# Fitting an antibody to a helix and loop of a YdhG-like protein

How does an antibody grip a surface where charged groups, greasy side chains and exposed backbone lie side by side? Covering hydrophobic atoms usually pays, but every polar group taken out of water needs a new partner. That is the problem posed by our target, a bacterial YdhG-like domain-containing protein.

The target's sequence: MQTIEDYIYGFEGDQQEVLLYFHDVLTSFPAVTPKIRYKIPFYYQNTWVCYLNPVKPDKIAICFLRGYEMSNEQGLLESKGRKQVLSAEFASVDEIPKKLMNEIINEALFLDETVPYKPKRNNEY

The starting antibody Fv: VH: EVQLVESGGGLVQPDGSLRLSCAVSGYSINSLGLWNWIRQTPGKGLEWVASVGSSGITNYNPSVKGRITISRDGSKNTFYLQMNSLRAEDTAVYYCAKDYLTEYGKYFDVWGQGTLVTVSS VL: DIQLTQSPSSLSASVGDRVTITCRASKSVSKNGNNYMNWYQQKPGRAPKLLIYAASNLQSGVPSRFSGSGSGTDFTLTISSLQPEDFATYYCQQASVQPVTFGQGTKVEIK

Predicted complex (target, then binder):
Amino acid sequence: MQTIEDYIYGFEGDQQEVLLYFHDVLTSFPAVTPKIRYKIPFYYQNTWVCYLNPVKPDKIAICFLRGYEMSNEQGLLESKGRKQVLSAEFASVDEIPKKLMNEIINEALFLDETVPYKPKRNNEY
Amino acid sequence: EVQLVESGGGLVQPDGSLRLSCAVSGYSINSLGLWNWIRQTPGKGLEWVASVGSSGITNYNPSVKGRITISRDGSKNTFYLQMNSLRAEDTAVYYCAKDYLTEYGKYFDVWGQGTLVTVSS
Amino acid sequence: DIQLTQSPSSLSASVGDRVTITCRASKSVSKNGNNYMNWYQQKPGRAPKLLIYAASNLQSGVPSRFSGSGSGTDFTLTISSLQPEDFATYYCQQASVQPVTFGQGTKVEIK
Repeated sequence: MQTIEDYIYGFEGDQQEVLLYFHDVLTSFPAVTPKIRYKIPFYYQNTWVCYLNPVKPDKIAICFLRGYEMSNEQGLLESKGRKQVLSAEFASVDEIPKKLMNEIINEALFLDETVPYKPKRNNEY
Repeated sequence: EVQLVESGGGLVQPDGSLRLSCAVSGYSINSLGLWNWIRQTPGKGLEWVASVGSSGITNYNPSVKGRITISRDGSKNTFYLQMNSLRAEDTAVYYCAKDYLTEYGKYFDVWGQGTLVTVSS
Repeated sequence: DIQLTQSPSSLSASVGDRVTITCRASKSVSKNGNNYMNWYQQKPGRAPKLLIYAASNLQSGVPSRFSGSGSGTDFTLTISSLQPEDFATYYCQQASVQPVTFGQGTKVEIK
């Protein structure tokens, strides 16, 4: 079984740095816990909030499971044809608009805390 | 065995500055996890101050934001607390602590011995 | 912020007594079956020592006479038979929201 540490340190260079950045931000919230699911890192509070997904050849996406319920006022999140998930991709930490991403992450956690989740049918994703 | 040792405490004048150090042994601060400063006063008890992660991400208690900076030096396996514009209410024993994150959440499993900071009035 | 209030602030007890300390949170620290309340013991001149994490889980190396329970806003630390080395101050700490916060402490003294 792969630990979160084994997963992140299995990457090199900018992909590893982006994974470390988001892992550190997410786990700074004391009730947010990481678990490997489907061979990638998922982050949980009350429900599953987001996951980190490698995007070949050199990017990492942060993917919000309730993305369509979020404002997306920053304009950073894209659907990529998905019905509920919105994501943003980064090739390096320098590309991350850190203040805006912190706003998005806080919105996702607030949504998880305050609005009950009603999952869609799994086969529609 | 993981050990944390604080240093740099002492007597300081109001509006002065002080830098605390936490030397870590038996574990790399470049590994995953957050490294924390927690202070204790007789009046306010235990108060979390700040944390820094392996990526350099910092977090601050709003009560100290703007005057206090946490940082790290992975090559020295050490993290720091820079305190500026010190006030009487900053008088405390300062602990460094390692958090531990499991599926059951976060808790502080290893603490240093503490270092006393006294701000003279 | 979540404020934690411990009761009592202090107590006197004899060796062998059963001791119960409570911690009340200003709002729930429970999320999806987890109770984000931790307990620490602190002796004079020493750092806090973790006893209980997530309300009821005993930290490795902590004697089984220590136990924790509770959910939501109300949590309890129990020492089933107080020993001489248990005279200390006990703190609860929530890990549900940032910033993490501590209770004001409960001092357990020799009667």

All the structures and binding effects here are computed, and none is measured. Numbering runs sequentially along each chain. Antibody residues carry a VH or VL label, and unlabelled residues belong to the target. Each variant is made from, and compared with, the best design so far.

## The target's Pro30 loop and Asp24 helix

We begin with VL Tyr36→Leu and VL Val97→Ile. The tyrosine rests against Ala31, while the valine grazes Pro30. This variant is predicted to bind much less strongly. No reliable pose emerges, and we cannot tell which substitution is responsible.

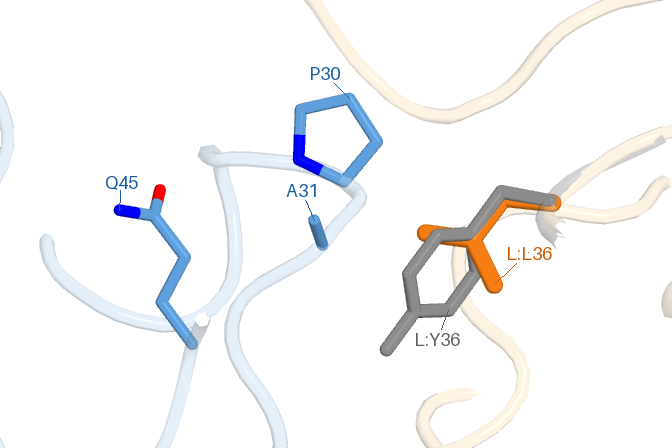
VL Tyr36→Leu laid onto the earlier pose near Pro30, Ala31 and Gln45, with the old side chain gray, the new one orange and target residues blue. Each close-up shows one of several predicted models, with close polar atoms joined by dashes; a bond that most other predictions lack is treated as absent in the text.

Now take VH Ser55→Ala. The serine touches Leu20 and hydrogen-bonds to Asp24 through both side chain and backbone. Predicted affinity improves, and we carry the alanine forward. The pose shifts: the alanine keeps the backbone bond and lies against Tyr21 and Asp24, while the VH Gly56 backbone also reaches Asp24. The hydroxyl seems dispensable, and removing it may let the loop settle more favorably.

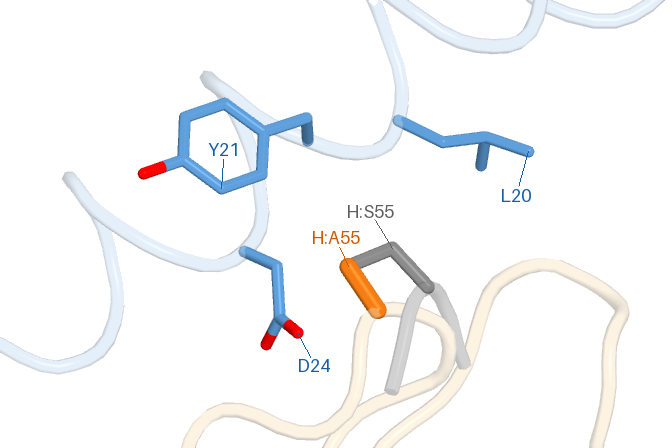
VH Ser55→Ala beside Leu20, Tyr21 and Asp24.

VL Gln98→Val replaces a residue that sits against Pro30 and hydrogen-bonds to the backbone of Thr27, Phe29 and Pro30. The predicted outcome is a large loss of affinity. Valine still touches Pro30, but the hydrogen bonds are gone. The target's exposed backbone here appears to need a polar partner.

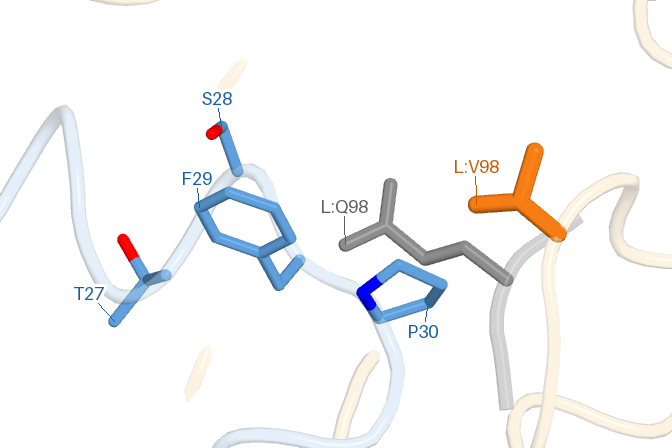
VL Gln98→Val beside Thr27, Ser28, Phe29 and Pro30.

Next we pair VH Ala55→Ile, at the contact with Tyr21 and Asp24, with VH Thr102→Pro, where the threonine brushes Pro34. The change sharply decreases predicted affinity and leaves no dependable model of the complex. Isoleucine may crowd the helix, or proline may distort CDR-H3.

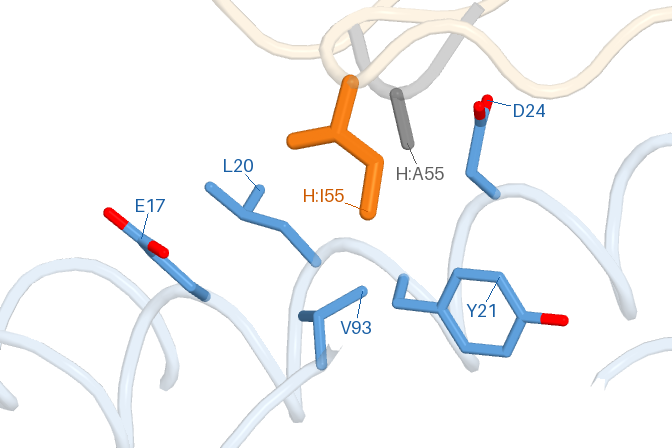
VH Ala55→Ile near Glu17, Leu20, Tyr21 and Asp24.

VH Asn59→Tyr alters a residue that touches Ser28 and hydrogen-bonds to its backbone. The variant is expected to bind less strongly. Tyrosine still touches Ser28 but bonds to the Asp24 backbone instead, and the pose shifts. Asparagine's shorter amide may be better placed for the end of this helix.

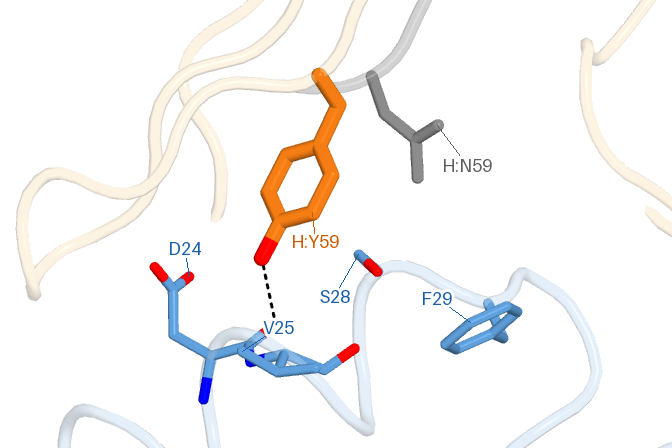
VH Asn59→Tyr beside Asp24, Val25, Ser28 and Phe29.

With VH Leu34→Met, we replace a side chain that only skims Asp24. Computed affinity is essentially unchanged, so leucine stays. Methionine reaches Ser28, but other contacts come and go, and one hydrophobic side chain presumably offers these polar neighbors little more than another.

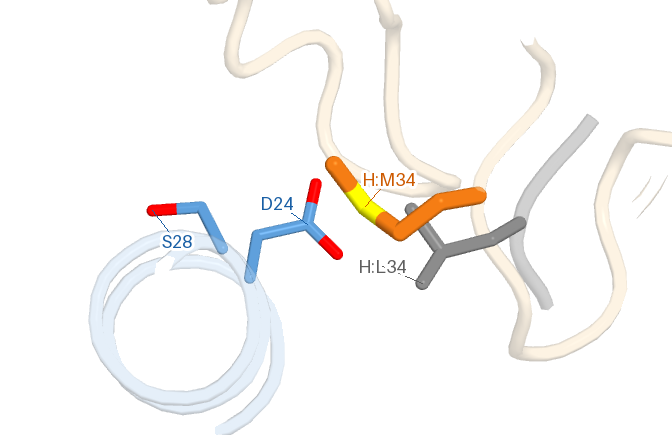
VH Leu34→Met beside Asp24 and Ser28.

Then come VL Ser96→Phe and VL Gln98→Met. The serine lightly touches Pro30 and Ala31, and the glutamine supplies the bonds to the target's backbone we saw earlier. The prediction is a large loss of affinity, with no trustworthy pose. Methionine, like valine, lacks the amide, although the bulky phenylalanine could also be at fault.

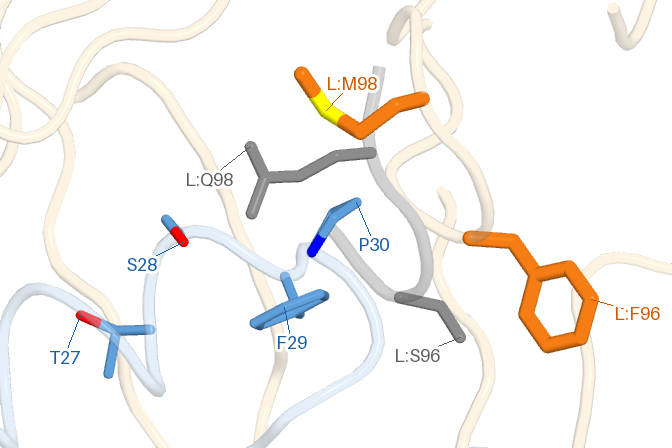
VL Gln98→Met and VL Ser96→Phe near Thr27, Ser28, Phe29 and Pro30.

## Around the target's Thr27 and Ala31

VH Leu101→Tyr enlarges a residue in marginal contact with His23 and Thr27. The change does not appreciably alter predicted affinity, and we keep leucine. The tyrosine lies against Thr27 and Pro34 and hydrogen-bonds to His23 and the Val32 backbone. Meanwhile, CDR-H2 loses bonds to Asp24 and Ser28, which may cancel the gain.

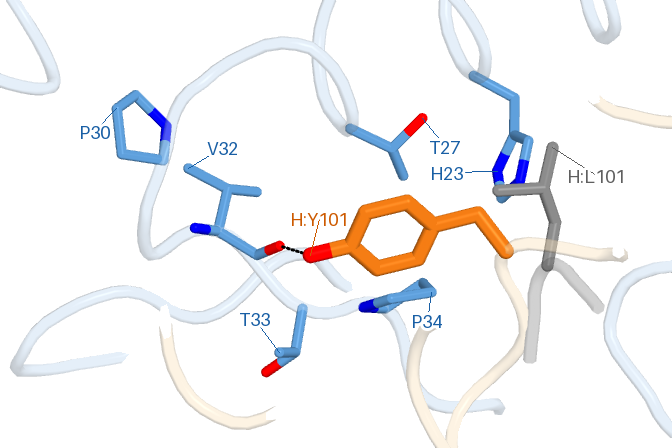
VH Leu101→Tyr near His23, Thr27, Val32 and Pro34.

Consider VH Gly53→Gln with VH Thr102→Gln, at positions just within reach of Asp24 and Pro34, respectively. This variant is predicted to bind less strongly. VH Gln53 hydrogen-bonds to Asp24 and Thr27, while VH Gln102 makes only glancing contacts. However, the backbones of VH Gly56 and VH Ile57 release Asp24. The new side chain at VH 53 may displace its own loop, though we cannot separate the two substitutions.

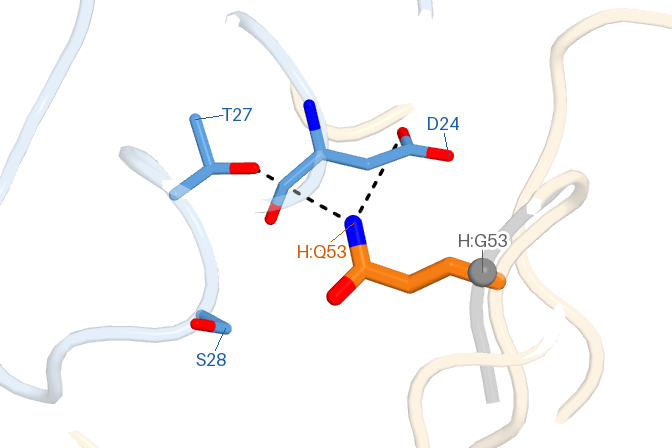
VH Gly53→Gln beside Asp24, Thr27 and Ser28.

VL Lys31→Phe replaces a lysine that leans on Tyr44 and hydrogen-bonds to the Ala31 backbone. Modelled affinity is greatly reduced. The ring touches Ala31, Asn46 and Glu113, but cannot make that bond. An aromatic group is probably a poor substitute for a positive charge beside a carbonyl and an acid.

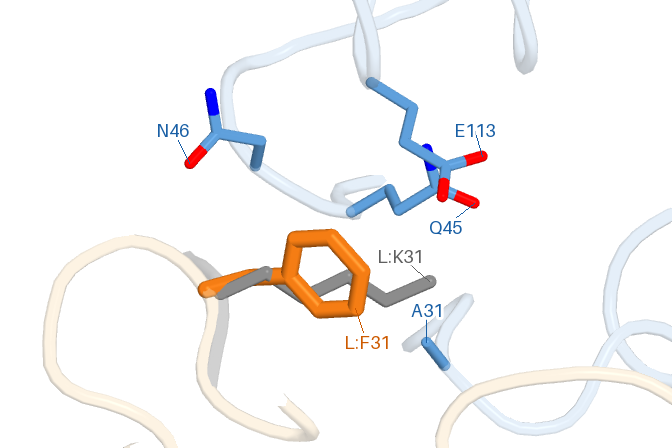
VL Lys31→Phe, with the old binder laid onto the new pose, near Ala31, Gln45, Asn46 and Glu113.

## The target's helical face and neighboring strand

Next are VH Leu34→Lys and VH Ser54→Arg. Both old residues graze Asp24, and the serine also skims Leu20. The predicted outcome is a gain of affinity, and both substitutions join the best design so far. The lysine forms a salt bridge with Asp24, hydrogen-bonds to its backbone and to Ser28, and touches Thr27. The arginine lies over Leu20 and Asp24 and forms a salt bridge with Glu17. Positive charge plausibly complements this acidic face, as methionine at VH 34 cannot, but the credit belongs to the pair.

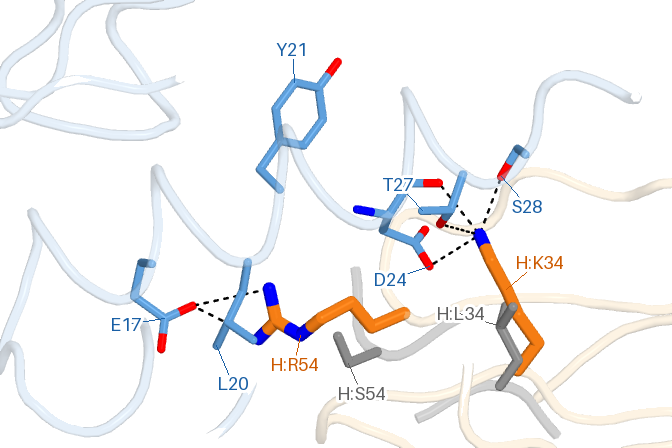
VH Ser54→Arg and VH Leu34→Lys near Glu17, Leu20, Asp24, Thr27 and Ser28.

In CDR-H3, we try VH Thr102→Ser and VH Glu103→Ile. The threonine brushes Pro34, and the glutamate rests against Lys35. The change greatly decreases predicted affinity, and the pose becomes uncertain. Removing a negative charge beside that lysine is one possible cause.

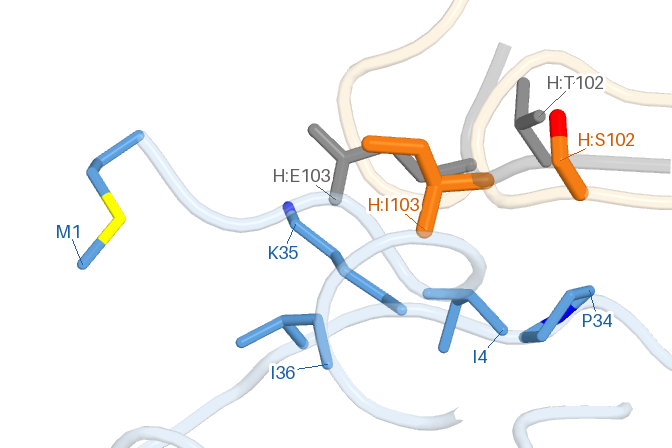
VH Glu103→Ile and VH Thr102→Ser near Ile4, Pro34, Lys35 and Ile36.

Now combine VH Leu32→Ile with VH Asn59→Asp. The leucine nestles among Glu5, Tyr9, Leu20 and His23, while the asparagine bonds to the Ser28 backbone. The variant is expected to bind less strongly. Isoleucine keeps the same partners, but aspartate loses the hydrogen bond, and VH Arg54 lets go of Asp24. Tyrosine at VH 59 gives up the same bond to Ser28, which casts suspicion on that position without clearing the isoleucine.

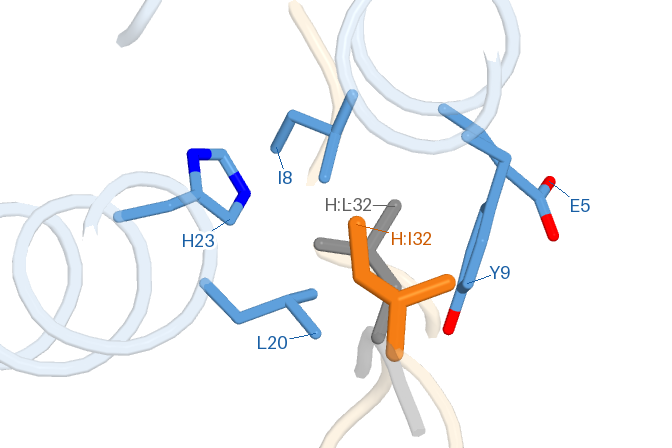
VH Leu32→Ile among Glu5, Ile8, Tyr9, Leu20 and His23.

VH Tyr100→Trp and VH Glu103→Tyr replace a faint contact with Glu5 and the contact with Lys35. Predicted affinity is greatly reduced, and no convincing pose is found. Once again the glutamate's charge is gone, though the larger rings might simply not fit.

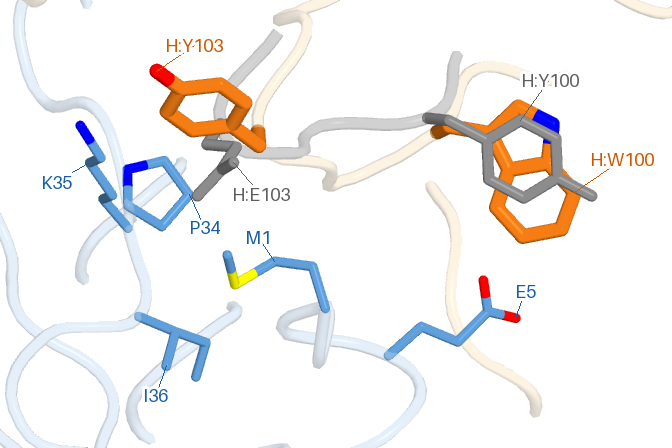
VH Glu103→Tyr and VH Tyr100→Trp near Glu5, Pro34, Lys35 and Ile36.

Take VH Asn30→Asp with VH Lys106→Arg. Neither old residue holds a consistent contact in the best design so far. The prediction is a gain of affinity, and we keep both. The aspartate's backbone bonds to Tyr9, while the arginine lies against Thr27 and bonds to its backbone. The pose shifts, and VH Arg54 trades its Glu17 salt bridge for a hydrogen bond to Tyr9. Arginine's broad guanidinium group may reach Thr27 more steadily than lysine does, but neither substitution is tested alone.

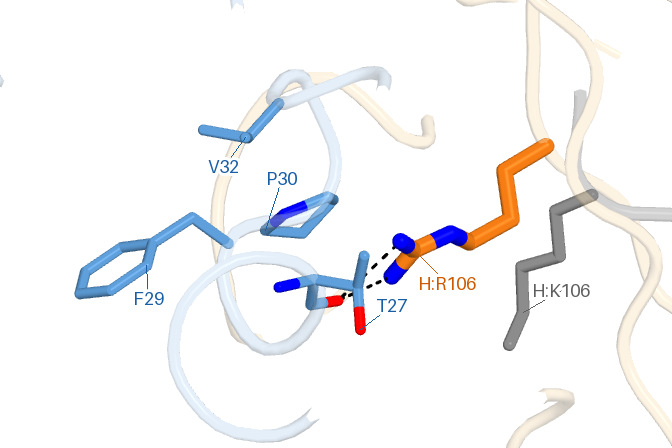
VH Lys106→Arg near Thr27, Phe29, Pro30 and Val32.

## The whole interface

The best design overall carries VH Asn30→Asp, VH Leu34→Lys, VH Ser54→Arg, VH Ser55→Ala and VH Lys106→Arg, with VL unchanged. Its interface is modelled with confidence, and it is predicted to bind far more strongly than the starting antibody.

Its sequence: VH: EVQLVESGGGLVQPDGSLRLSCAVSGYSIDSLGKWNWIRQTPGKGLEWVASVGRAGITNYNPSVKGRITISRDGSKNTFYLQMNSLRAEDTAVYYCAKDYLTEYGRYFDVWGQGTLVTVSS VL: DIQLTQSPSSLSASVGDRVTITCRASKSVSKNGNNYMNWYQQKPGRAPKLLIYAASNLQSGVPSRFSGSGSGTDFTLTISSLQPEDFATYYCQQASVQPVTFGQGTKVEIK

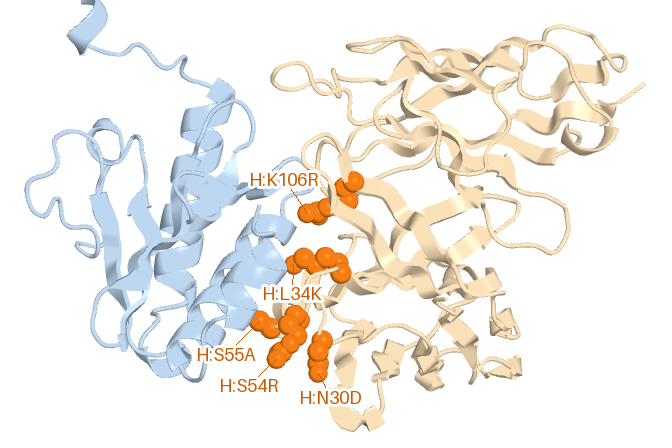
The final complex, with the target pale blue, the binder pale orange and side chains that differ from the start as orange spheres.

So what does this target want? Around Asp24, the predictions favor a small alanine at VH 55, a CDR-H2 backbone free to hydrogen-bond, and positive side chains at VH 34 and 54, supported as a pair. Along Thr27 to Pro30, they favor hydrogen-bond donors: VL Gln98, VH Asn59 and VH Arg106, the last introduced alongside VH Asp30.

At the edges, the model matches charges, with VL Lys31 facing Glu113 and VH Glu103 facing Lys35, though the glutamate is never changed alone. VH Leu32, VH Ile57 and VH Leu101 supply hydrophobic contact.

The predictions argue against trading those polar partners for greasy or aromatic side chains and, more tentatively, against adding bulk at VH 53 or 55. Above all, they favor new contacts that come with a good fit across the rest of the interface.